# Design review: a nanobody against a BrnT family toxin

The starting design is a nanobody (VHH) modelled against a BrnT family toxin from Pseudomonadota. Structures and outcomes alike are computed: a prediction, not an assay, decides each comparison.

Target sequence: MDITYDSVKHDRNIRERGLSFARVAEVDFNTALIFPDTRKEYGETRYIALCYLDGRLHVLCFTETGMGIRVISFRKANAREVKRHGKPQTID

Starting design: QLQLVESGGGLVQAGGSMRLSCAASRNVDLPLMLWHRQAPGKQRELVAKILGTWERYADSVKGRFTISRDNTKNTVYLQMNSLKVEDTAVYYCAAVSFLEDKWYWGQGTQVTVSS

Predicted complex (target, then binder):
Amino acid sequence: MDITYDSVKHDRNIRERGLSFARVAEVDFNTALIFPDTRKEYGETRYIALCYLDGRLHVLCFTETGMGIRVISFRKANAREVKRHGKPQTID
Amino acid sequence: QLQLVESGGGLVQAGGSMRLSCAASRNVDLPLMLWHRQAPGKQRELVAKILGTWERYADSVKGRFTISRDNTKNTVYLQMNSLKVEDTAVYYCAAVSFLEDKWYWGQGTQVTVSS
């Protein structure tokens, strides 16, 4: 109940991206950068998290629930997003 | 068995400050940590929550309270400034483990603000 999602979107994301929404439980939220998604009026407040999974930057769109989150979308960050927001990949 | 232990509560005069701490008894991934409070005869209400860099506050405490966490520990803090008599309540720490699909509550710490 802590991480919820629409099963149709989840299945599609696996099929199209090889990425289960269930993997959000493994995201490193301690280093995540989270901000409101203001791209349009959704009838609810949505958030974007720039977050790492398996050392790779991802983009998570979610809404809050009582004691958890509802995943709206989850994907790897594209090259532009990695360059703009990613941590350096080289030694210190 | 994970335990959340609150500390830092007590008696403070109105206008004063107080810092609450809440520590997890084990090093478990707790990405979402929260403070709630319950005044006598009132329902428990959210005070603040933190997920990564994302902080949310109840309207009644915005600008006066600050939630923070120590990324090297499973410890969350609540800095309470400009305290009012109406802030008097038992303050509860809560935390969510997404990996376990489980949430935890502390036992609470009393905060009393005298005029």
């Amino acid at each position: 109940m802590d991480i919820t999602y629409d099963s149709v979107k989840h299945d599609r994301n696996i099929r199209e991206r090889g990425l289960s929404f269930a993997r959000v439980a493994e995201v490193d939220f301690n280093t995540a950068l989270i901000f409101p998604d203001t791209r349009k009026e959704y009838g609810e407040t949505r958030y974007i998290a720039l977050c790492y999974l398996d050392g790779r930057l991802h983009v998570l769109c979610f809404t809050e629930t009582g004691m958890g989150i509802r995943v709206i979308s989850f994907r790897k960050a594209n090259a532009r997003e990695v360059k703009r927001h990613g941590k350096p990949q080289t030694i210190d | 068995q994970l335990q959340l232990v609150e500390s830092g509560g007590g008696l403070v005069q109105a206008g004063g400050s107080m810092r609450l701490s809440c520590a997890a008894s084990r090093n478990v991934d707790l990405p979402l940590m929260l403070w709630h409070r319950q005044a006598p005869g009132k329902q428990r209400e959210l005070v603040a929550k933190i997920l990564g860099t994302w902080e949310r506050y109840a309207d009644s405490v915005k600008g006066r309270f600050t939630i923070s966490r120590d990324n090297t520990k499973n410890t969350v803090y609540l800095q309470m400034n400009s305290l009012k008599v109406e802030d008097t309540a038992v303050y509860y720490c809560a935390a969510v483990s997404f990996l376990e699909d489980k949430w935890y509550w502390g036992q609470g710490t009393q905060v009393t603000v005298s005029s």

Residues are numbered sequentially along each chain, not by an antibody scheme. In CDR1, P31 rests on target F29 and L34 on target M67. CDR2 covers target F29, I34 and Y47, with binder K49 and R56 forming salt bridges to target E64. CDR3 reaches the target's N-terminal D2 and I3, its helical A25, E26 and F29, and its loop residue M67.

## CDR3 beside target M67

W103E replaces a binder tryptophan that lies against target M67. With this substitution, predicted binding gets much better, and E103 is carried forward. The glutamate still touches M67 and also reaches target D2, while binder L32 gains contact with M67. Removing the bulky ring may let the surfaces settle together. Charge pairing does not explain the gain, since E103 and D2 are both acidic.

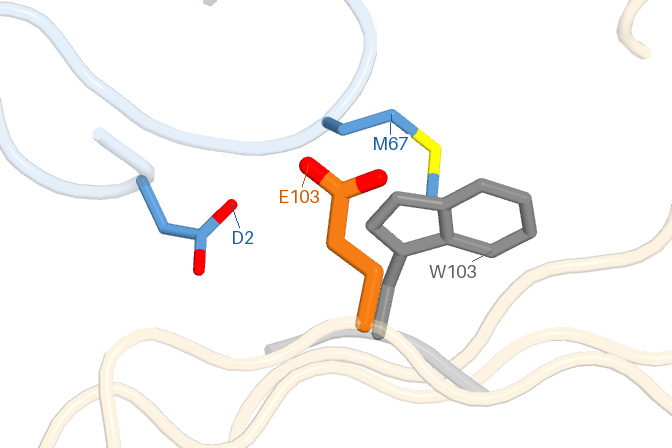
W103E beside target D2 and M67, with the old side chain gray, the new one orange and target residues blue. Each close-up shows one of several predicted models, with close polar atoms joined by dashes; some don't hold up in repeat predictions, and the text doesn't count them.

## CDR2 on the strands, CDR3 on the helix

W54Y changes the binder ring that covers target I34, Y47, F62 and E64. The predicted result is a gain over the best design so far, so Y54 is kept. Tyrosine hydrogen bonds to Y47 and E64 and gives up F62, which binder L51 now touches. Its hydroxyl probably suits the polar edge of this patch.

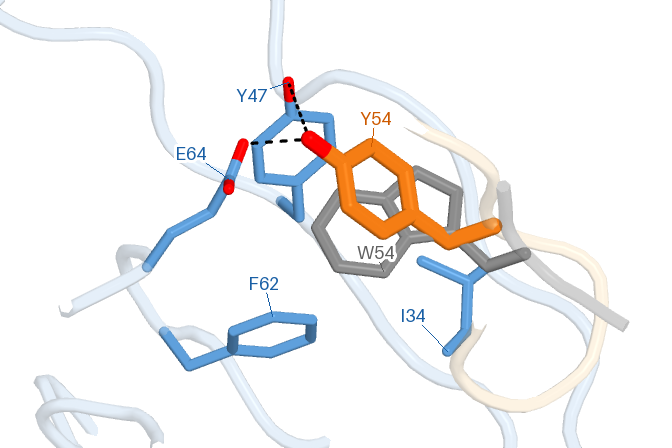
W54Y among target I34, Y47, F62 and E64.

F98V shrinks the CDR3 residue seated among target D2, I3, A25 and F29. In this binder, it sharply reduces predicted binding, and F98 stays. No reliable bound arrangement emerges, plausibly because valine is too short to bridge the target's N-terminus and helix.

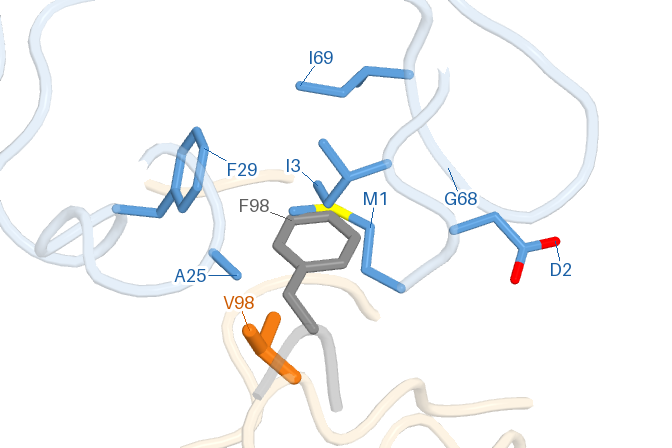
F98V with nearby target residues, including D2, I3, A25 and F29.

R56S replaces a CDR2 arginine paired with target E64. Here modelled binding gets worse, and R56 is retained. Serine still hydrogen bonds to E64, but a neutral hydroxyl appears to be a poor exchange for a salt bridge.

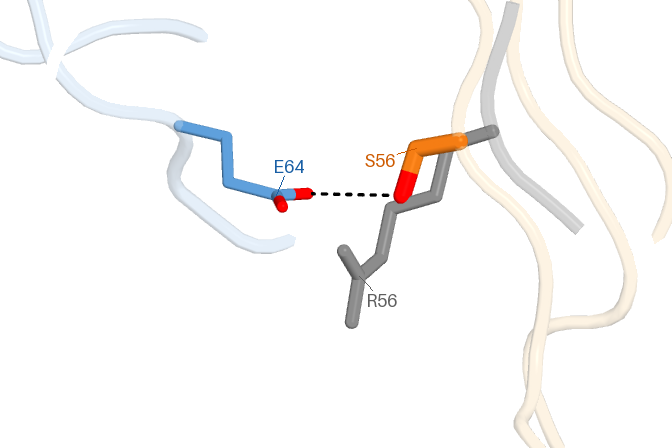
R56S next to target E64.

L51F enlarges the CDR2 leucine nestled against target F29, I34 and F62. The computed result is a large loss, so leucine remains. The variant cannot be placed on the target with confidence, which suggests that a rigid ring does not fit this hydrophobic space.

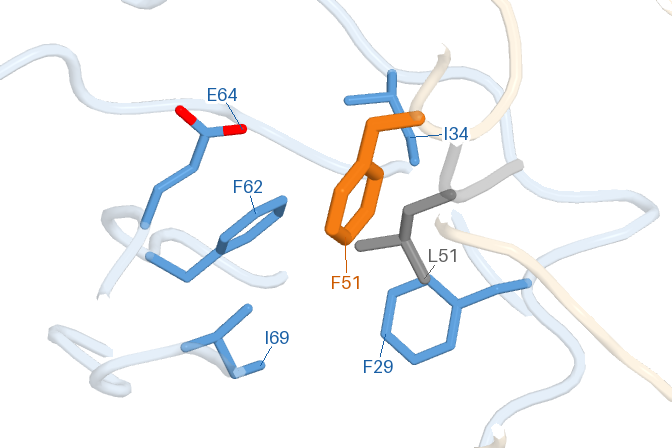
L51F among target F29, I34, F62, E64 and I69.

One variant combines T53N, Y54W and L99R. Beforehand, binder T53 hydrogen bonds to the backbone of target I34, Y54 contacts target I34, Y47 and E64, and L99 leans on target A25 and E26. Together the substitutions boost predicted binding, and all three are carried forward.

N53 keeps the backbone bond, W54 takes F62 back from binder L51 at the cost of the tyrosine's hydrogen bonds, and R99 lies against E26. A positive charge may suit that acidic neighbour, but no one substitution can take the credit. In particular, the gain does not show that tryptophan beats tyrosine.

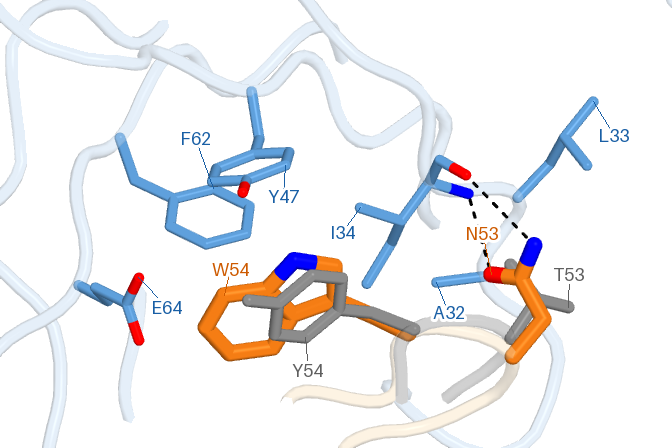
Y54W and T53N with target A32, L33, I34, Y47, F62 and E64.

## The target segment from E64 to M67

A94F puts a ring on a CDR3 alanine that only grazes target M67. Binding is expected to get worse, and A94 stays. F94 does reach M67, but binder W105 loses its own contact there, so the added bulk seems to displace a neighbour.

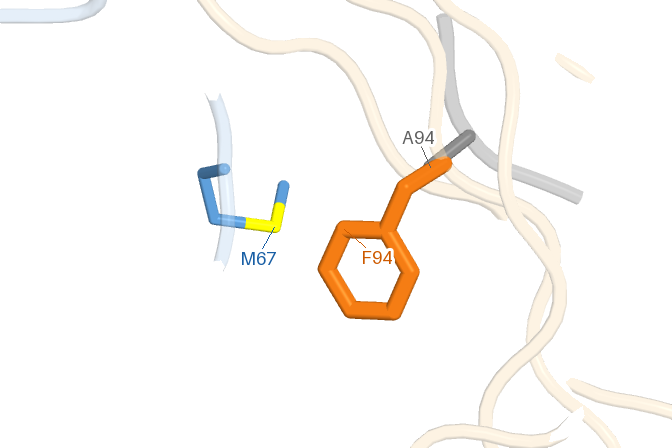
A94F beside target M67.

K49S shortens the CDR2 lysine that forms a salt bridge with target E64 and a hydrogen bond to the backbone of target T65. The prediction is a loss relative to the best design so far, which keeps K49. Serine makes no consistent contact with the target, probably because it has neither the reach nor the charge.

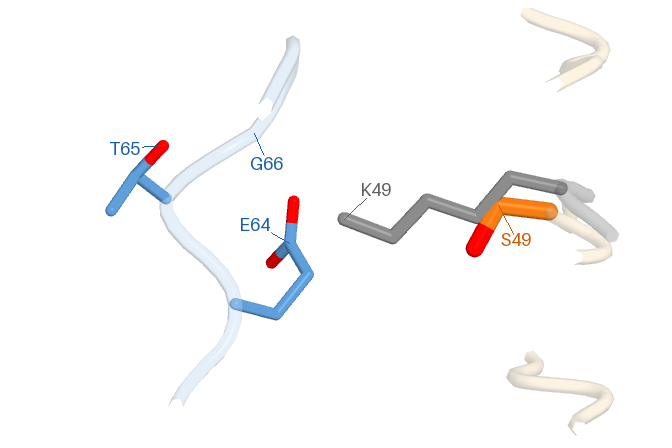
K49S near target E64, T65 and G66.

## The helix face and the CDR2 edge

F98L swaps the binder's aromatic contact with target D2, I3, A25 and F29 for an aliphatic one. It greatly reduces predicted binding and is dropped. Leucine touches the same residues, while binder N71 loses contact with target N30, so the contacts hardly explain a loss this large. Taken with F98V, the result suggests that the site needs the size and flat face of the ring.

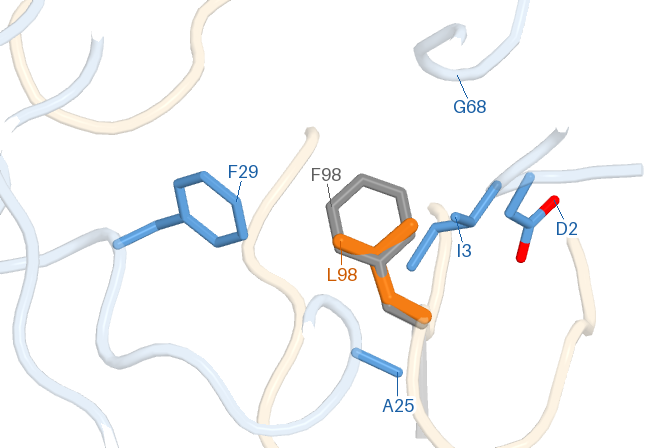
F98L among target D2, I3, A25, F29 and G68.

K49H, G52E and N53S change CDR2 together. K49 holds target E64 and the T65 backbone, G52 brushes target F29, and N53 bonds to the backbone of target I34. Modelled binding gets much worse, and none is kept. There is no dependable model of this complex. A lost salt bridge and crowding at position 52 are both plausible causes, but they cannot be separated.

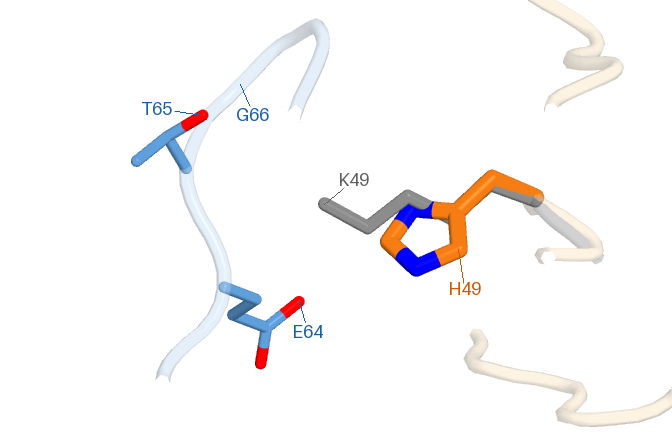
K49H near target E64, T65 and G66, with the variant laid onto the earlier design's pose.

R99K exchanges the CDR3 arginine lying on target E26 for another basic residue. The computed result is rough parity with the best design so far, which retains R99. Lysine only skims target A25 and E26, and binder N71 leaves target N30. Close packing at position 99 therefore seems dispensable, at least while the charge is preserved.

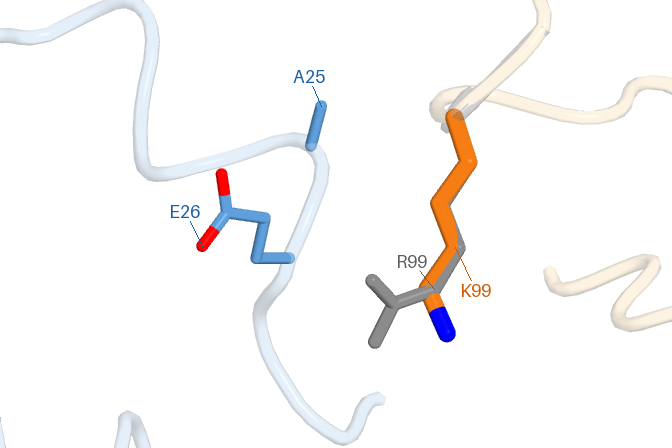
R99K beside target A25 and E26.

## The target's N-terminus and strand contacts

D29N, W54Y and D101G span all three binder loops. D29 has no regular partner, W54 covers target I34, Y47, F62 and E64, and D101 touches target M1 and hydrogen bonds to the backbone of target D2. The combination reduces predicted binding and is set aside.

N29 and G101 make only glancing contact, with target N30 and D2 respectively. Y54 bonds to Y47 but not E64, and binder R99 loses its packing on target E26. Since W54Y alone helps in an earlier background, the missing backbone bond at position 101 is a reasonable, though unproven, suspect.

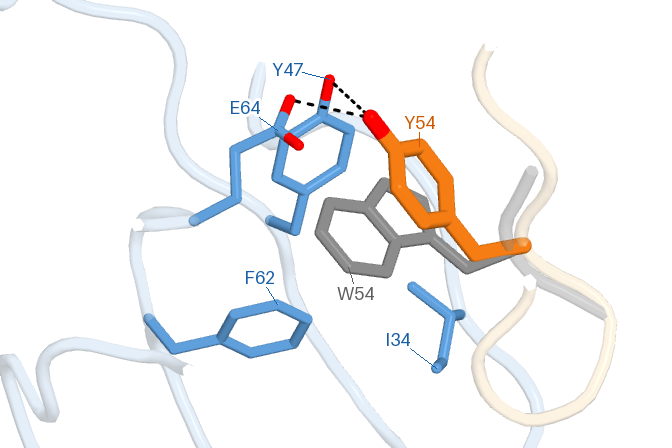
W54Y with target I34, Y47, F62 and E64.

K49H, D101M and E103D alter the binder's links to target E64 and T65, to M1 and D2, and to D2 and M67, respectively. Binding is predicted to get far worse, and the variant is not adopted. H49 offers E64 a hydrogen bond in place of the salt bridge, M101 scarcely reaches D2, and D103 keeps only M67. Binder N53 also loses its bond to the target backbone. The combined loss of polar anchors probably outweighs any relief of repulsion near D2.

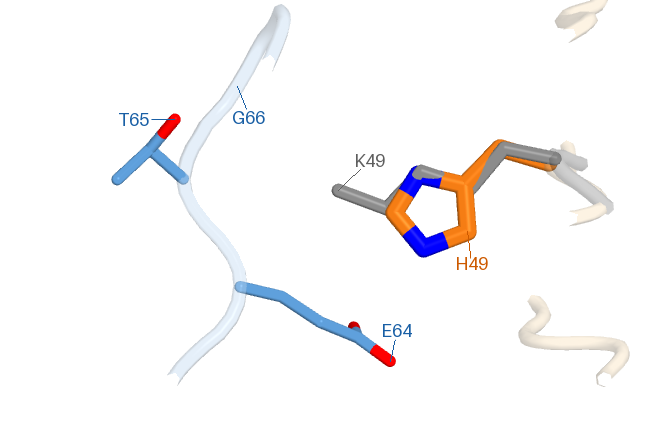
K49H beside target E64, T65 and G66.

N53W replaces the CDR2 asparagine bonded to the backbone of target I34. The modelled outcome is a loss, so N53 remains. Tryptophan lies on target N30 instead, and binder N71 switches from packing to hydrogen bonding with that residue. These contacts apparently do not repay the backbone bond that both threonine and asparagine provide.

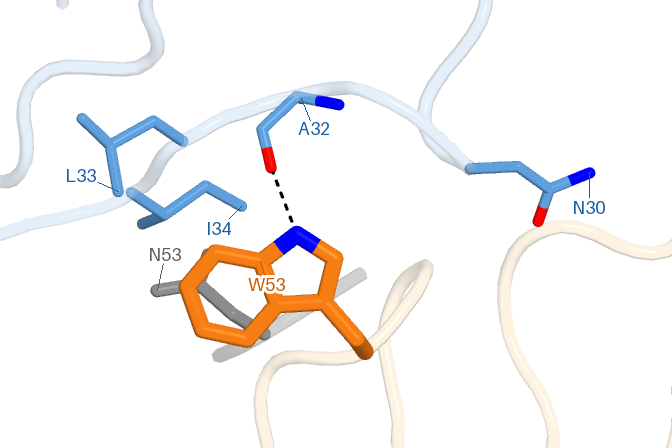
N53W near target N30, A32, L33 and I34.

S97R, F98S and D101L change CDR3 together. S97 lightly touches target D2, F98 sits between the target's N-terminus and helix, and D101 holds the D2 backbone. The set strongly reduces computed binding and is discarded. All three new residues make only faint contact. Binder V96 shifts from target D2 to M1, and binder K102 loses its backbone hydrogen bond to D2. Losing the ring likely contributes, given the other F98 variants, but its share is not isolated here.

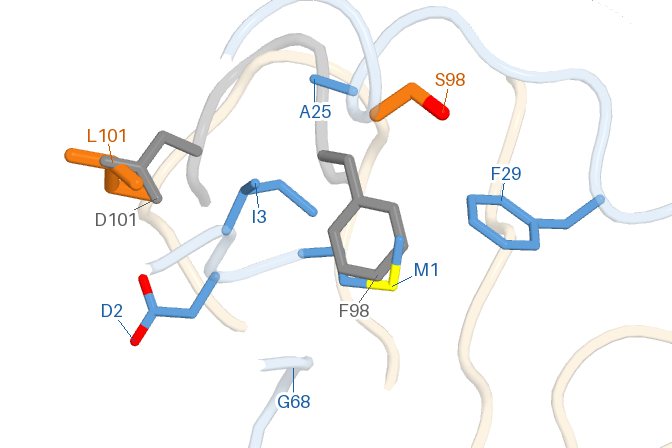
F98S and D101L with target M1, D2, I3, A25, F29 and G68.

## Around target F29

P31I replaces the CDR1 proline resting on target F29. Predicted binding gets much worse, and proline stays. The variant has no well-defined placement, so contacts offer no explanation. Proline's compact ring may both shape the loop and fit against F29 in a way isoleucine cannot.

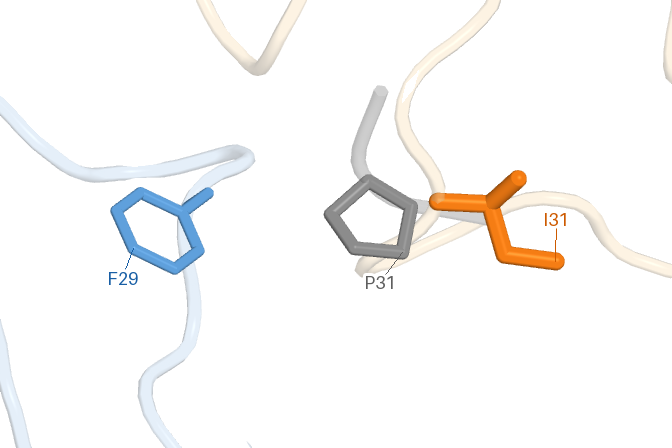
P31I beside target F29.

G52L adds a side chain to the CDR2 glycine that just reaches target F29. The prediction is a large loss relative to the best design so far, and G52 is retained. As with the variant containing G52E, no convincing complex forms in the model. There may be no room for a large side chain, or the turn may need glycine's backbone freedom.

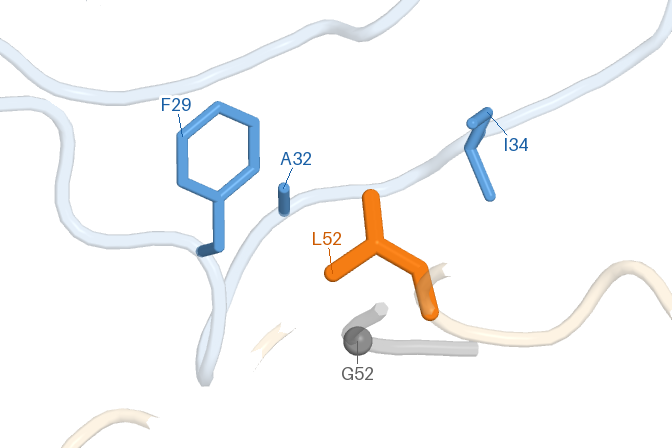
G52L near target F29, A32 and I34.

## The whole interface

The best design overall comes from the T53N, Y54W and L99R variant. It differs from the start by T53N, L99R and W103E, since position 54 has returned to tryptophan. It is predicted to bind far better than the start, with a confidently modelled interface.

Final design: QLQLVESGGGLVQAGGSMRLSCAASRNVDLPLMLWHRQAPGKQRELVAKILGNWERYADSVKGRFTISRDNTKNTVYLQMNSLKVEDTAVYYCAAVSFREDKEYWGQGTQVTVSS

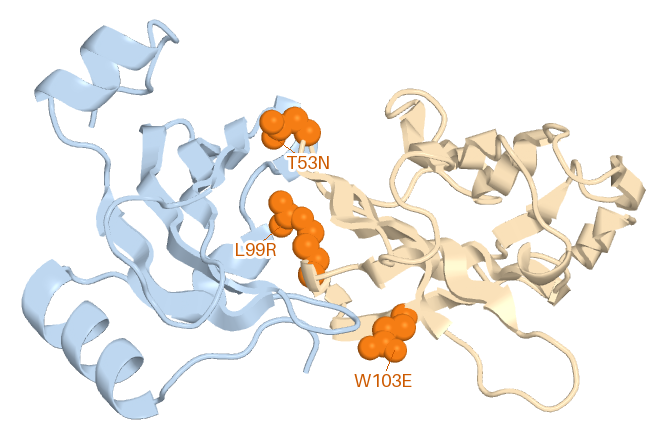
The final complex, with the target pale blue, the binder pale orange and the side chains that differ from the start as orange spheres.

Around target F29, the predictions favor a close fit from binder P31, L51, G52 and F98. Every substitution tried at these positions comes with a large predicted loss, even when the replacement is hydrophobic.

Along the target's strands, they favor long, positive side chains at binder positions 49 and 56 to pair with target E64, a small hydrogen-bonding residue at 53 for the target I34 backbone, and an aromatic residue at 54. Tyrosine wins the only isolated comparison there, although the best design carries tryptophan.

In CDR3, they favor glutamate over tryptophan at 103 and alanine over phenylalanine at 94, while position 99 accepts arginine or lysine. Binder D101 and its bond to the target backbone look worth keeping, though that evidence comes only from combined substitutions. They argue against adding bulk near target M67, reshaping the contacts around target F29, or giving up salt bridges and backbone hydrogen bonds.